The site addressed here on FlgN, a bacterial flagellar protein, is a helical surface where leucines, isoleucines and aromatic rings lie among glutamates, lysine and arginines. A binder has to cover the nonpolar patches while leaving the neighbouring charges either a partner or access to water. The binder in this case is a 113-residue nanobody, numbered sequentially along its chain.

Target: MASHSFTVPEPGAPAAVRPEGELLQRLLDLYREETEIYGRVLELSREQGRLVRAGSSLGDVRRVLEQKKKCLETISRLERMEQRNKQEWERRRHGFSRSGRLRLQQALDGVSGLIEEILACEEQNDMELIEQASAI

Starting design: QVQLQESGGGLVQPGGSLRLSCAASGTILLSSFVGWYRQAPGKERELVASILGFDYTKYAESVEGRFTISRDNVKNTLYLQMNSLKPEDTAMYYCRDLLHGSWGQGTQVTVSS

Structure prediction before any mutation:
Amino acid sequence: MASHSFTVPEPGAPAAVRPEGELLQRLLDLYREETEIYGRVLELSREQGRLVRAGSSLGDVRRVLEQKKKCLETISRLERMEQRNKQEWERRRHGFSRSGRLRLQQALDGVSGLIEEILACEEQNDMELIEQASAI
Amino acid sequence: QVQLQESGGGLVQPGGSLRLSCAASGTILLSSFVGWYRQAPGKERELVASILGFDYTKYAESVEGRFTISRDNVKNTLYLQMNSLKPEDTAMYYCRDLLHGSWGQGTQVTVSS
């Protein structure tokens, strides 16, 4: 290469260090998207329960399970894509503003709440499947 | 599918400490939500501690101040440090990642004088 391009550090940053605001916004965007996808997982888990209580076909239940699997695979892909940003946040977070850390904490509170609802719904679904198997 | 395997349980006297570990089989990275659960005989499984992202932690009231959840992203391992253990902490302890669809065997913690 003719070496006509080169990396120039930003003023005040010796090596392309991203500002707190840019890194924070990436993680907030990640958790906003996760909130939407986990919301879909919760609705699918509830639909699964309704199908089981209604005695619906195994095909109908399988279709819901496959949709949940695709949602969870999407979340895993998003998490992998953002792994470096998450690691950079953890390394630098002690130097970040309290307001930035609070904003991220609030986003994580929302995702955590959805996950807890999903897990409770999944446990109820498991119990209902066991009860139906016993009644046969 | 991927299994999470718990270790570090055992028999300990009241006031003692244990450190539980959770490792994934294969090359799986732990997801954005991982946690420790426990189930005592005759009781429902309960969330003990969870970590979301890198630094958002939550604890059951019964263990707050005594237990510390942490993760090591280099080793891809989840930990639960349990201090000031009480007989009511006796239970089978499980780790869970939301992407892992089943419960493992767990690791037994028994606190007895």

All structures here are computer models, and the effects on binding are predicted from those modelled interfaces, not measured. Each candidate is built on the working design, the best one so far, and compared with it. Substitutions are always in the binder.

## Candidate 1: D55Y

D55 in CDR2 rests against the target's R93, and this candidate swaps it for tyrosine. Predicted affinity is lower, so aspartate stays. The model cannot place the variant with confidence, but a plausible reason is that a small acid suits the neighbouring arginine better than a bulky neutral ring.

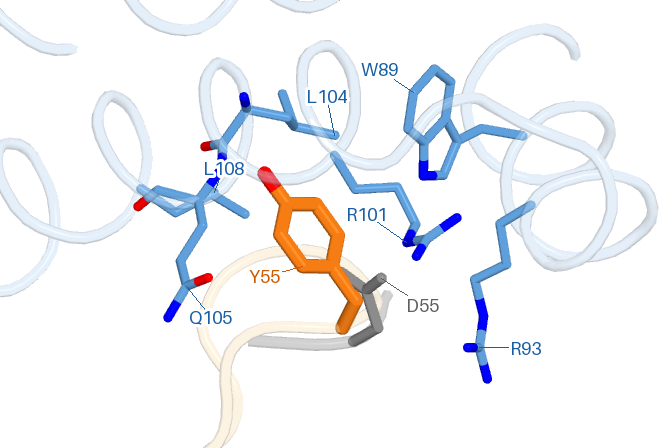
D55Y laid onto the earlier design's pose near target W89, R93 and R101, with the old side chain gray, the new one orange and target residues blue. Each close-up shows one of several predicted models, with close polar atoms joined by dashes; only those that persist from model to model count as bonds in the text.

## Candidate 2: K58A

K58A shortens a CDR2 lysine that forms a salt bridge with the target's E116. Binding is predicted to be weaker, and the substitution is dropped. No dependable pose emerges. Alanine has neither the reach nor the charge to pair with a carboxylate, which probably explains the loss.

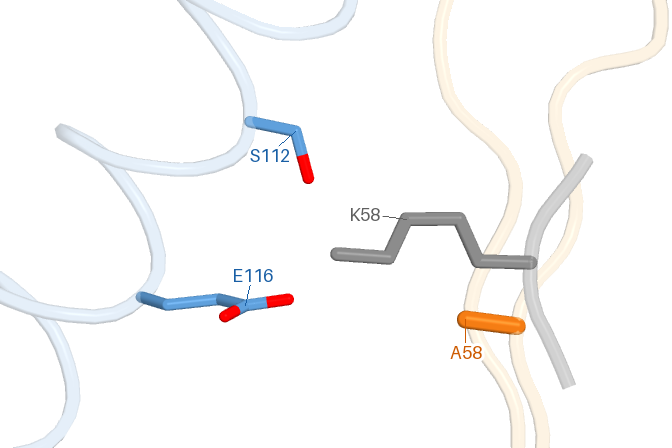
K58A with target S112 and E116.

## Candidate 3: L52I and G53P

Two adjacent CDR2 residues change together. L52 packs against the target's L108, V111 and S112, while G53 only grazes target Y31 and L108. Predicted affinity is much higher, and this becomes the working design.

The binder shifts on the target, with I52 and P53 both lying against L108. Binder F33 gains contact with target Y31 and L108, binder S32 gains a hydrogen bond to K86, and binder K58 gives up its salt bridge with E116. Proline may stiffen the loop while adding nonpolar surface, although this pair alone cannot show which substitution matters.

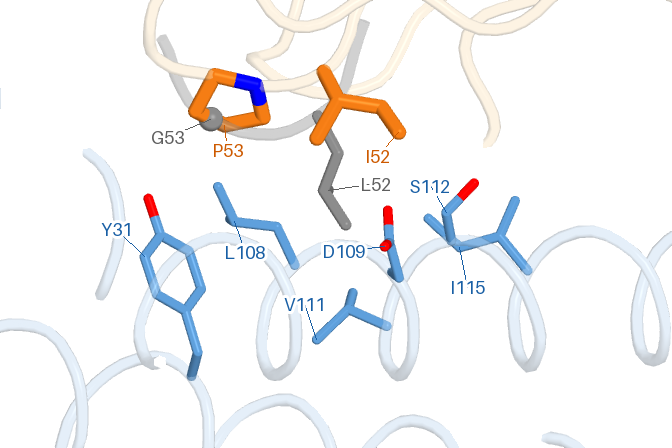
L52I and G53P with target Y31, L108, V111 and S112.

## Candidate 4: S32L

In the working design, S32 of CDR1 hydrogen bonds to the target's E79 and K86. With leucine there, predicted binding is much weaker, and serine is kept. The variant's placement is uncertain; a larger, nonpolar side chain is probably a poor fit beside two charged residues.

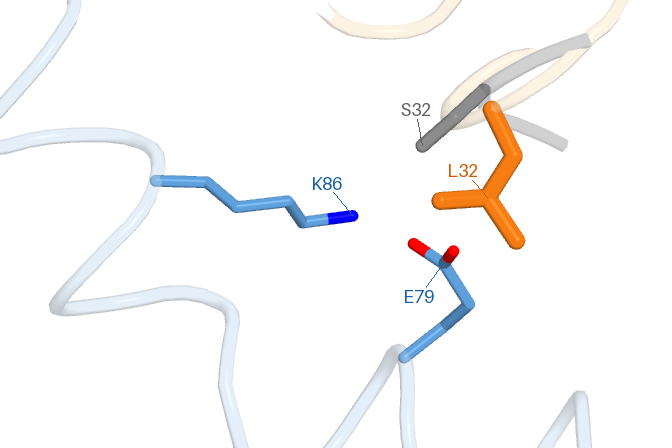
S32L laid onto the earlier design's pose, beside target E79 and K86.

## Candidate 5: S32Q and K58Y

Glutamine replaces the serine bonded to target E79 and K86, and tyrosine replaces K58, which now forms a salt bridge with target D109. The pair gives far lower predicted affinity and is set aside. Without a reliable pose, the effects cannot be separated. Glutamine may be too long despite being polar, and tyrosine removes a positive charge facing an acid.

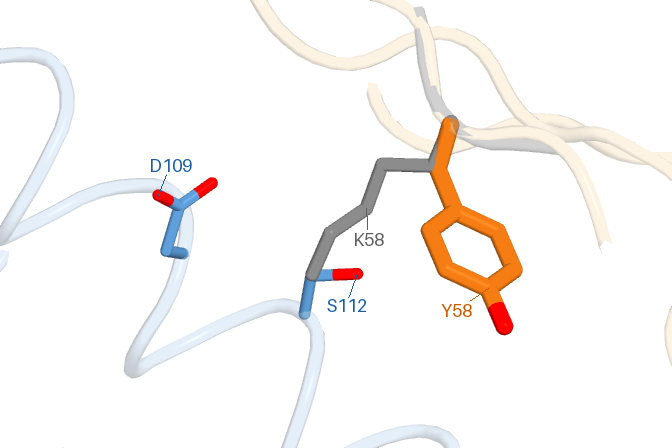
K58Y laid onto the earlier design's pose, near target D109 and S112.

## Candidate 6: F33N and F54L

F33 in CDR1 covers the target's Y31, L108, V111, S112 and I115. F54 in CDR2 lies against target K86, W89, E90, R93, L104 and L108, and its backbone hydrogen bonds to R93. Changing them to asparagine and leucine makes predicted binding much weaker, so both rings stay. The model finds no convincing arrangement, probably because so much nonpolar packing is removed at once.

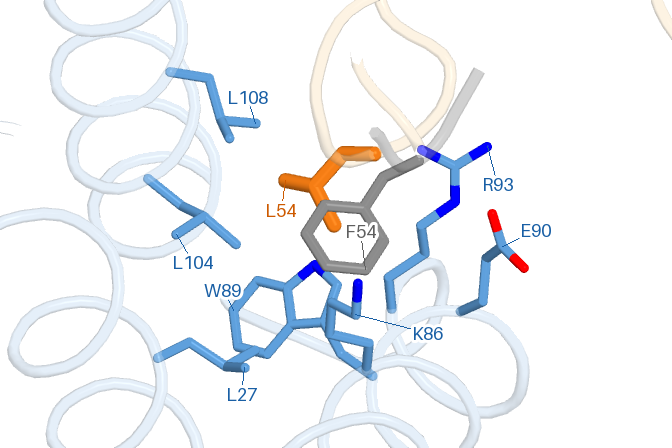
F54L laid onto the earlier design's pose, among target K86, W89, L104 and L108.

## Candidate 7: F33N and I52Y

F33N again replaces the ring spanning target Y31 to I115, this time with tyrosine in place of I52, which touches target L108. Predicted affinity is far lower, and the working design is unchanged. The pose is again unresolved. Asparagine seems ill suited to a mostly nonpolar patch, but crowding by the tyrosine could also contribute.

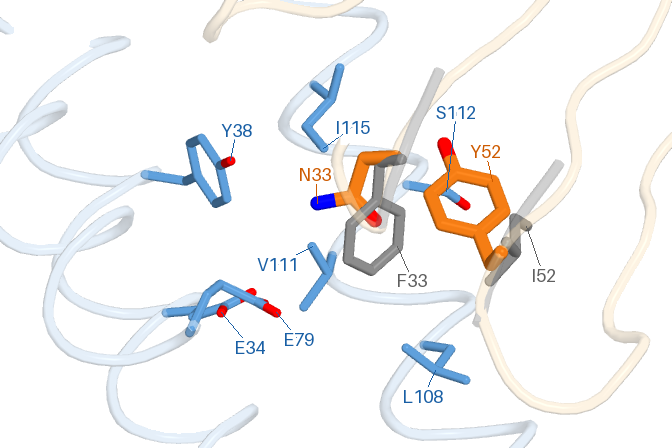
F33N and I52Y with target L108, V111, S112 and I115.

## Candidate 8: V34M

V34 in CDR1 has no consistent contact with the target. Methionine at this position gives much weaker predicted binding and is not kept.

M34 makes no steady contact either, yet binder S32 loses both hydrogen bonds, and target Y31 now touches binder F54 instead of F33. The longer side chain may disturb the binder's own packing and move the loop, but the contacts do not establish a cause.

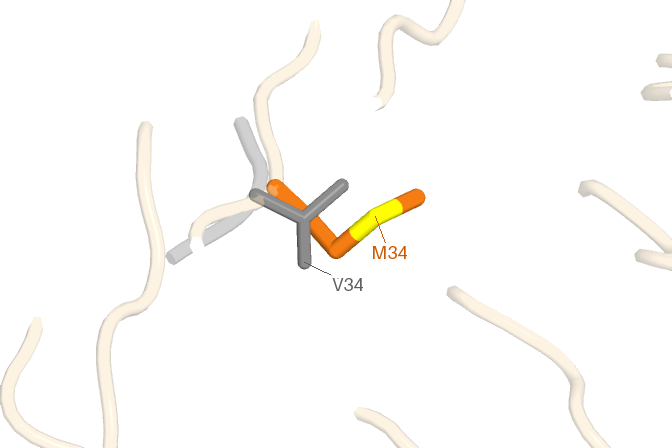
V34M, with no target residue close enough to be drawn.

## Candidate 9: F54L

F54L now comes alone, replacing the ring that sits among target K86, W89, E90, R93, L104 and L108. Predicted affinity is much lower, so phenylalanine remains. No trustworthy pose is found. This substitution could by itself account for candidate 6, and it suggests that being nonpolar is not enough here: leucine lacks the ring's broad, flat surface.

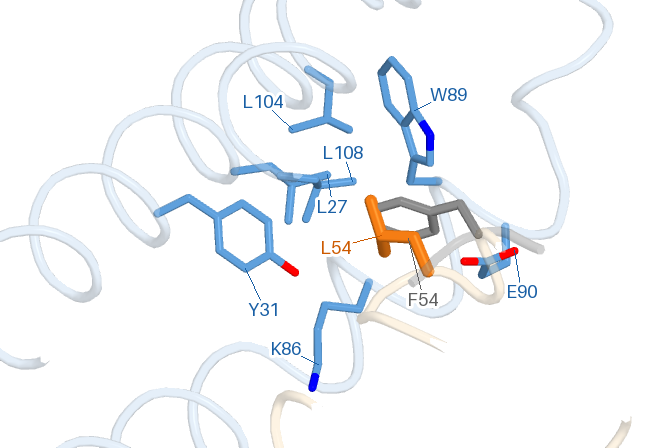
F54L with target L27, Y31, W89, L104 and L108.

## Candidate 10: I52Y and G101D

I52, which contacts target L108, becomes tyrosine, and G101, a CDR3 residue with no lasting target contact, becomes aspartate. The predicted binding is weaker, and neither is carried forward.

Y52 touches and hydrogen bonds to target S112 instead of L108, while D101 stays off the interface. Three packing contacts disappear elsewhere: binder F33 with target Y31, binder Y37 with L119, and binder L98 with I118. The ring may be nudging the binder out of place, though G101D could share the blame. The milder loss than in candidate 7 hints that F33N does harm there.

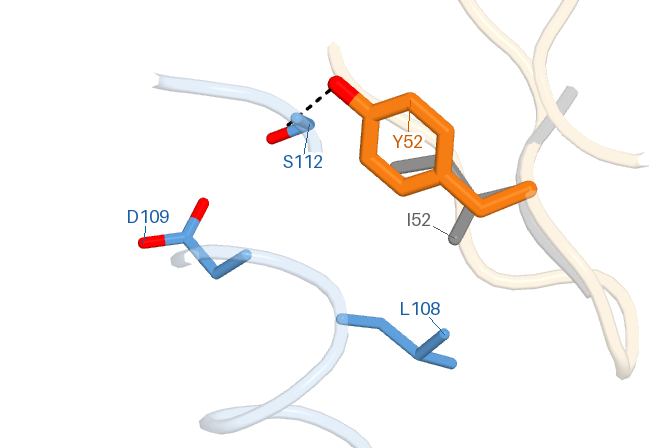
I52Y with target L108, D109 and S112.

## Candidate 11: L98Y

L98 in CDR3 packs against the target's Y38, I115 and I118. Tyrosine in its place gives higher predicted affinity and joins the working design.

Y98 keeps those neighbours, extends to target V41, L72, L119 and E122, and hydrogen bonds to E122. The ring appears to fill a nonpolar hollow while its hydroxyl meets an acid at the rim. Binder R96 loses contact with L119 and binder S32 loses both hydrogen bonds, so those bonds seem dispensable, and size may better explain the earlier results at position 32.

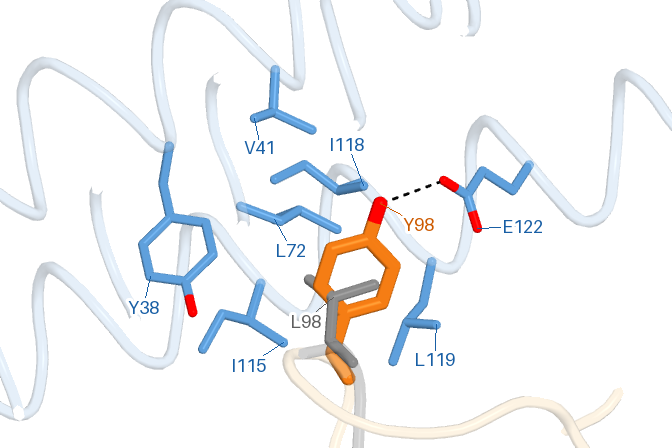
L98Y with target Y38, V41, L72, I115, L119 and E122.

## Candidate 12: F54Y and Y98H

F54Y adds a hydroxyl to the ring surrounded by target L27, K86, W89, E90, R93, L104 and L108. Y98H replaces the tyrosine that fills the hollow and bonds to target E122. Predicted binding is far weaker, and both are discarded.

Y54 gains a hydrogen bond to target Y31 but loses L27, R93 and L104. H98 has no stable contact, and binder Y37 loses its hold on target E116. Histidine is probably too short and polar for the hollow, though neither substitution is tested alone.

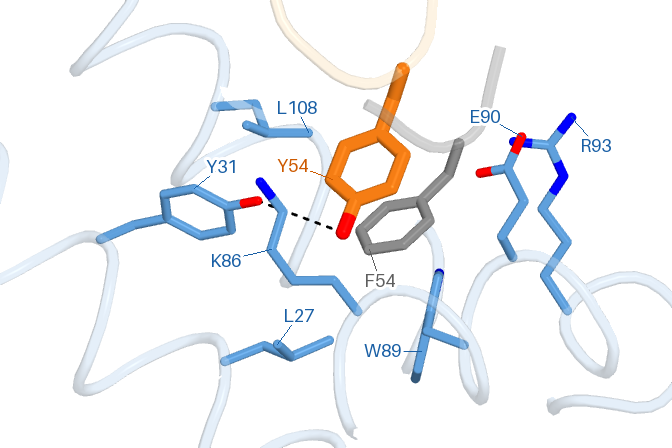
F54Y with target L27, Y31, K86, W89 and L108.

## Candidate 13: I52L

I52, whose only contact is target L108, reverts to the original leucine while P53 stays. Predicted affinity is higher, and the working design takes the substitution.

L52 touches target S112 as well as L108, perhaps because branching farther from the backbone fits this spot better. The result also suggests that G53P drives the gain in candidate 3, although position 98 has changed in between.

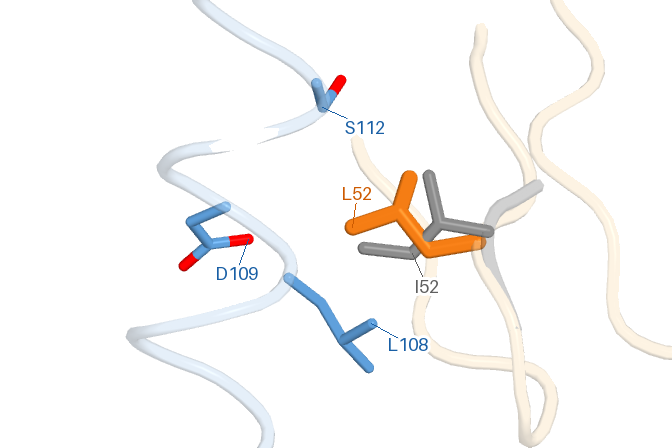
I52L with target L108, D109 and S112.

## Candidate 14: Y98W

Y98 contacts the target's Y38, L72, I115, I118, L119 and E122, with a hydrogen bond to the last. For tryptophan, the prediction is much weaker binding, so tyrosine stays.

W98 retains only I115 and L119, and a restored hydrogen bond from binder S32 to target K86 does not compensate. The double ring is probably too wide to seat in the hollow, and it lacks the hydroxyl that reaches E122.

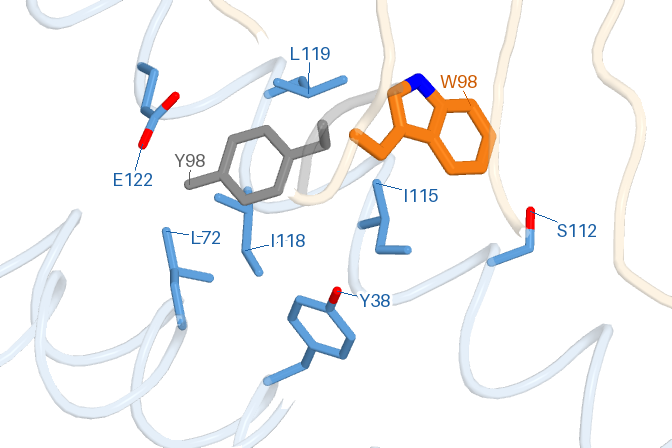
Y98W with target Y38, L72, I115, L119 and E122.

## Candidate 15: Y56F

Y56 in CDR2 lies against target Q105 and L108 and hydrogen bonds to the backbone of target R101. Y56F removes only its hydroxyl. Predicted affinity is much lower, and the substitution is left out.

F56 keeps both packing contacts and adds target L104, but the hydrogen bond is gone. That bond therefore appears to matter more than the extra packing.

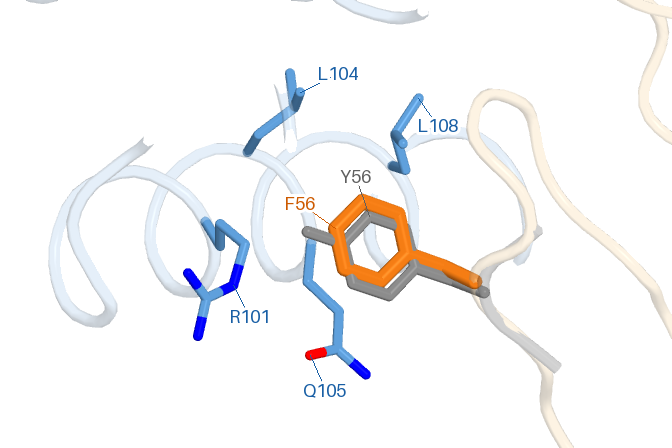
Y56F with target R101, L104, Q105 and L108.

## Candidate 16: S31T

The binder's S31, in CDR1, hydrogen bonds through its backbone to target K86. With threonine, predicted binding is about the same, and serine is retained. T31 only brushes target E79 and K86, suggesting that this position contributes little.

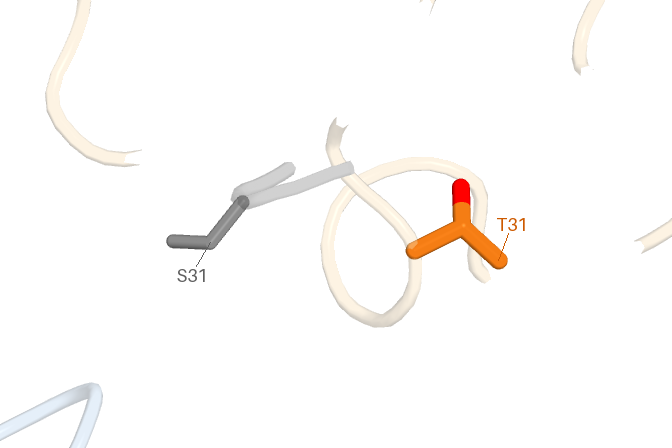
S31T with the old binder laid onto the new pose and no target residue close enough to be drawn.

## What the predictions favor

The best design overall is candidate 13, which differs from the start only by G53P and L98Y. Its interface is modelled with confidence, and its predicted affinity is much higher than the starting design's.

Final design: QVQLQESGGGLVQPGGSLRLSCAASGTILLSSFVGWYRQAPGKERELVASILPFDYTKYAESVEGRFTISRDNVKNTLYLQMNSLKPEDTAMYYCRDYLHGSWGQGTQVTVSS

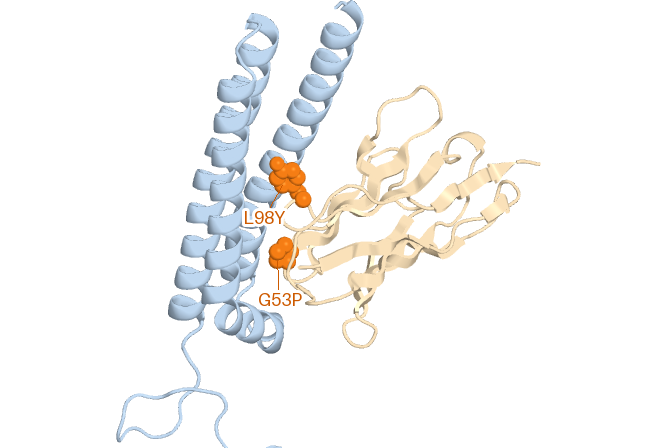
The whole final complex, with the target pale blue, the binder pale orange and the side chains that differ from the start as orange spheres.

The predictions favor well-fitted aromatic rings on this target: binder F54 against target W89 and the nearby leucines, F33 over the patch around target L108 and I115, and Y98 between target Y38 and L119. Binder L52 and P53 add compact packing on L108, while L99 covers target L72 and I75.

The favored polar groups have definite partners. Binder Y56 bonds to the target's R101 backbone, Y98 to E122, and framework Y37 to E116. Binder D55 pairs with target R93, despite the like charge of E90 nearby. Lysine is preferred at binder position 58, though it has no listed partner in the final model.

The changes to avoid are shrinking the phenylalanines, removing the Y56 hydroxyl, putting tryptophan at 98, and enlarging S32 or V34. Histidine at 98 and tyrosine at 52 or 54 also look unfavorable, but that evidence comes only from paired substitutions.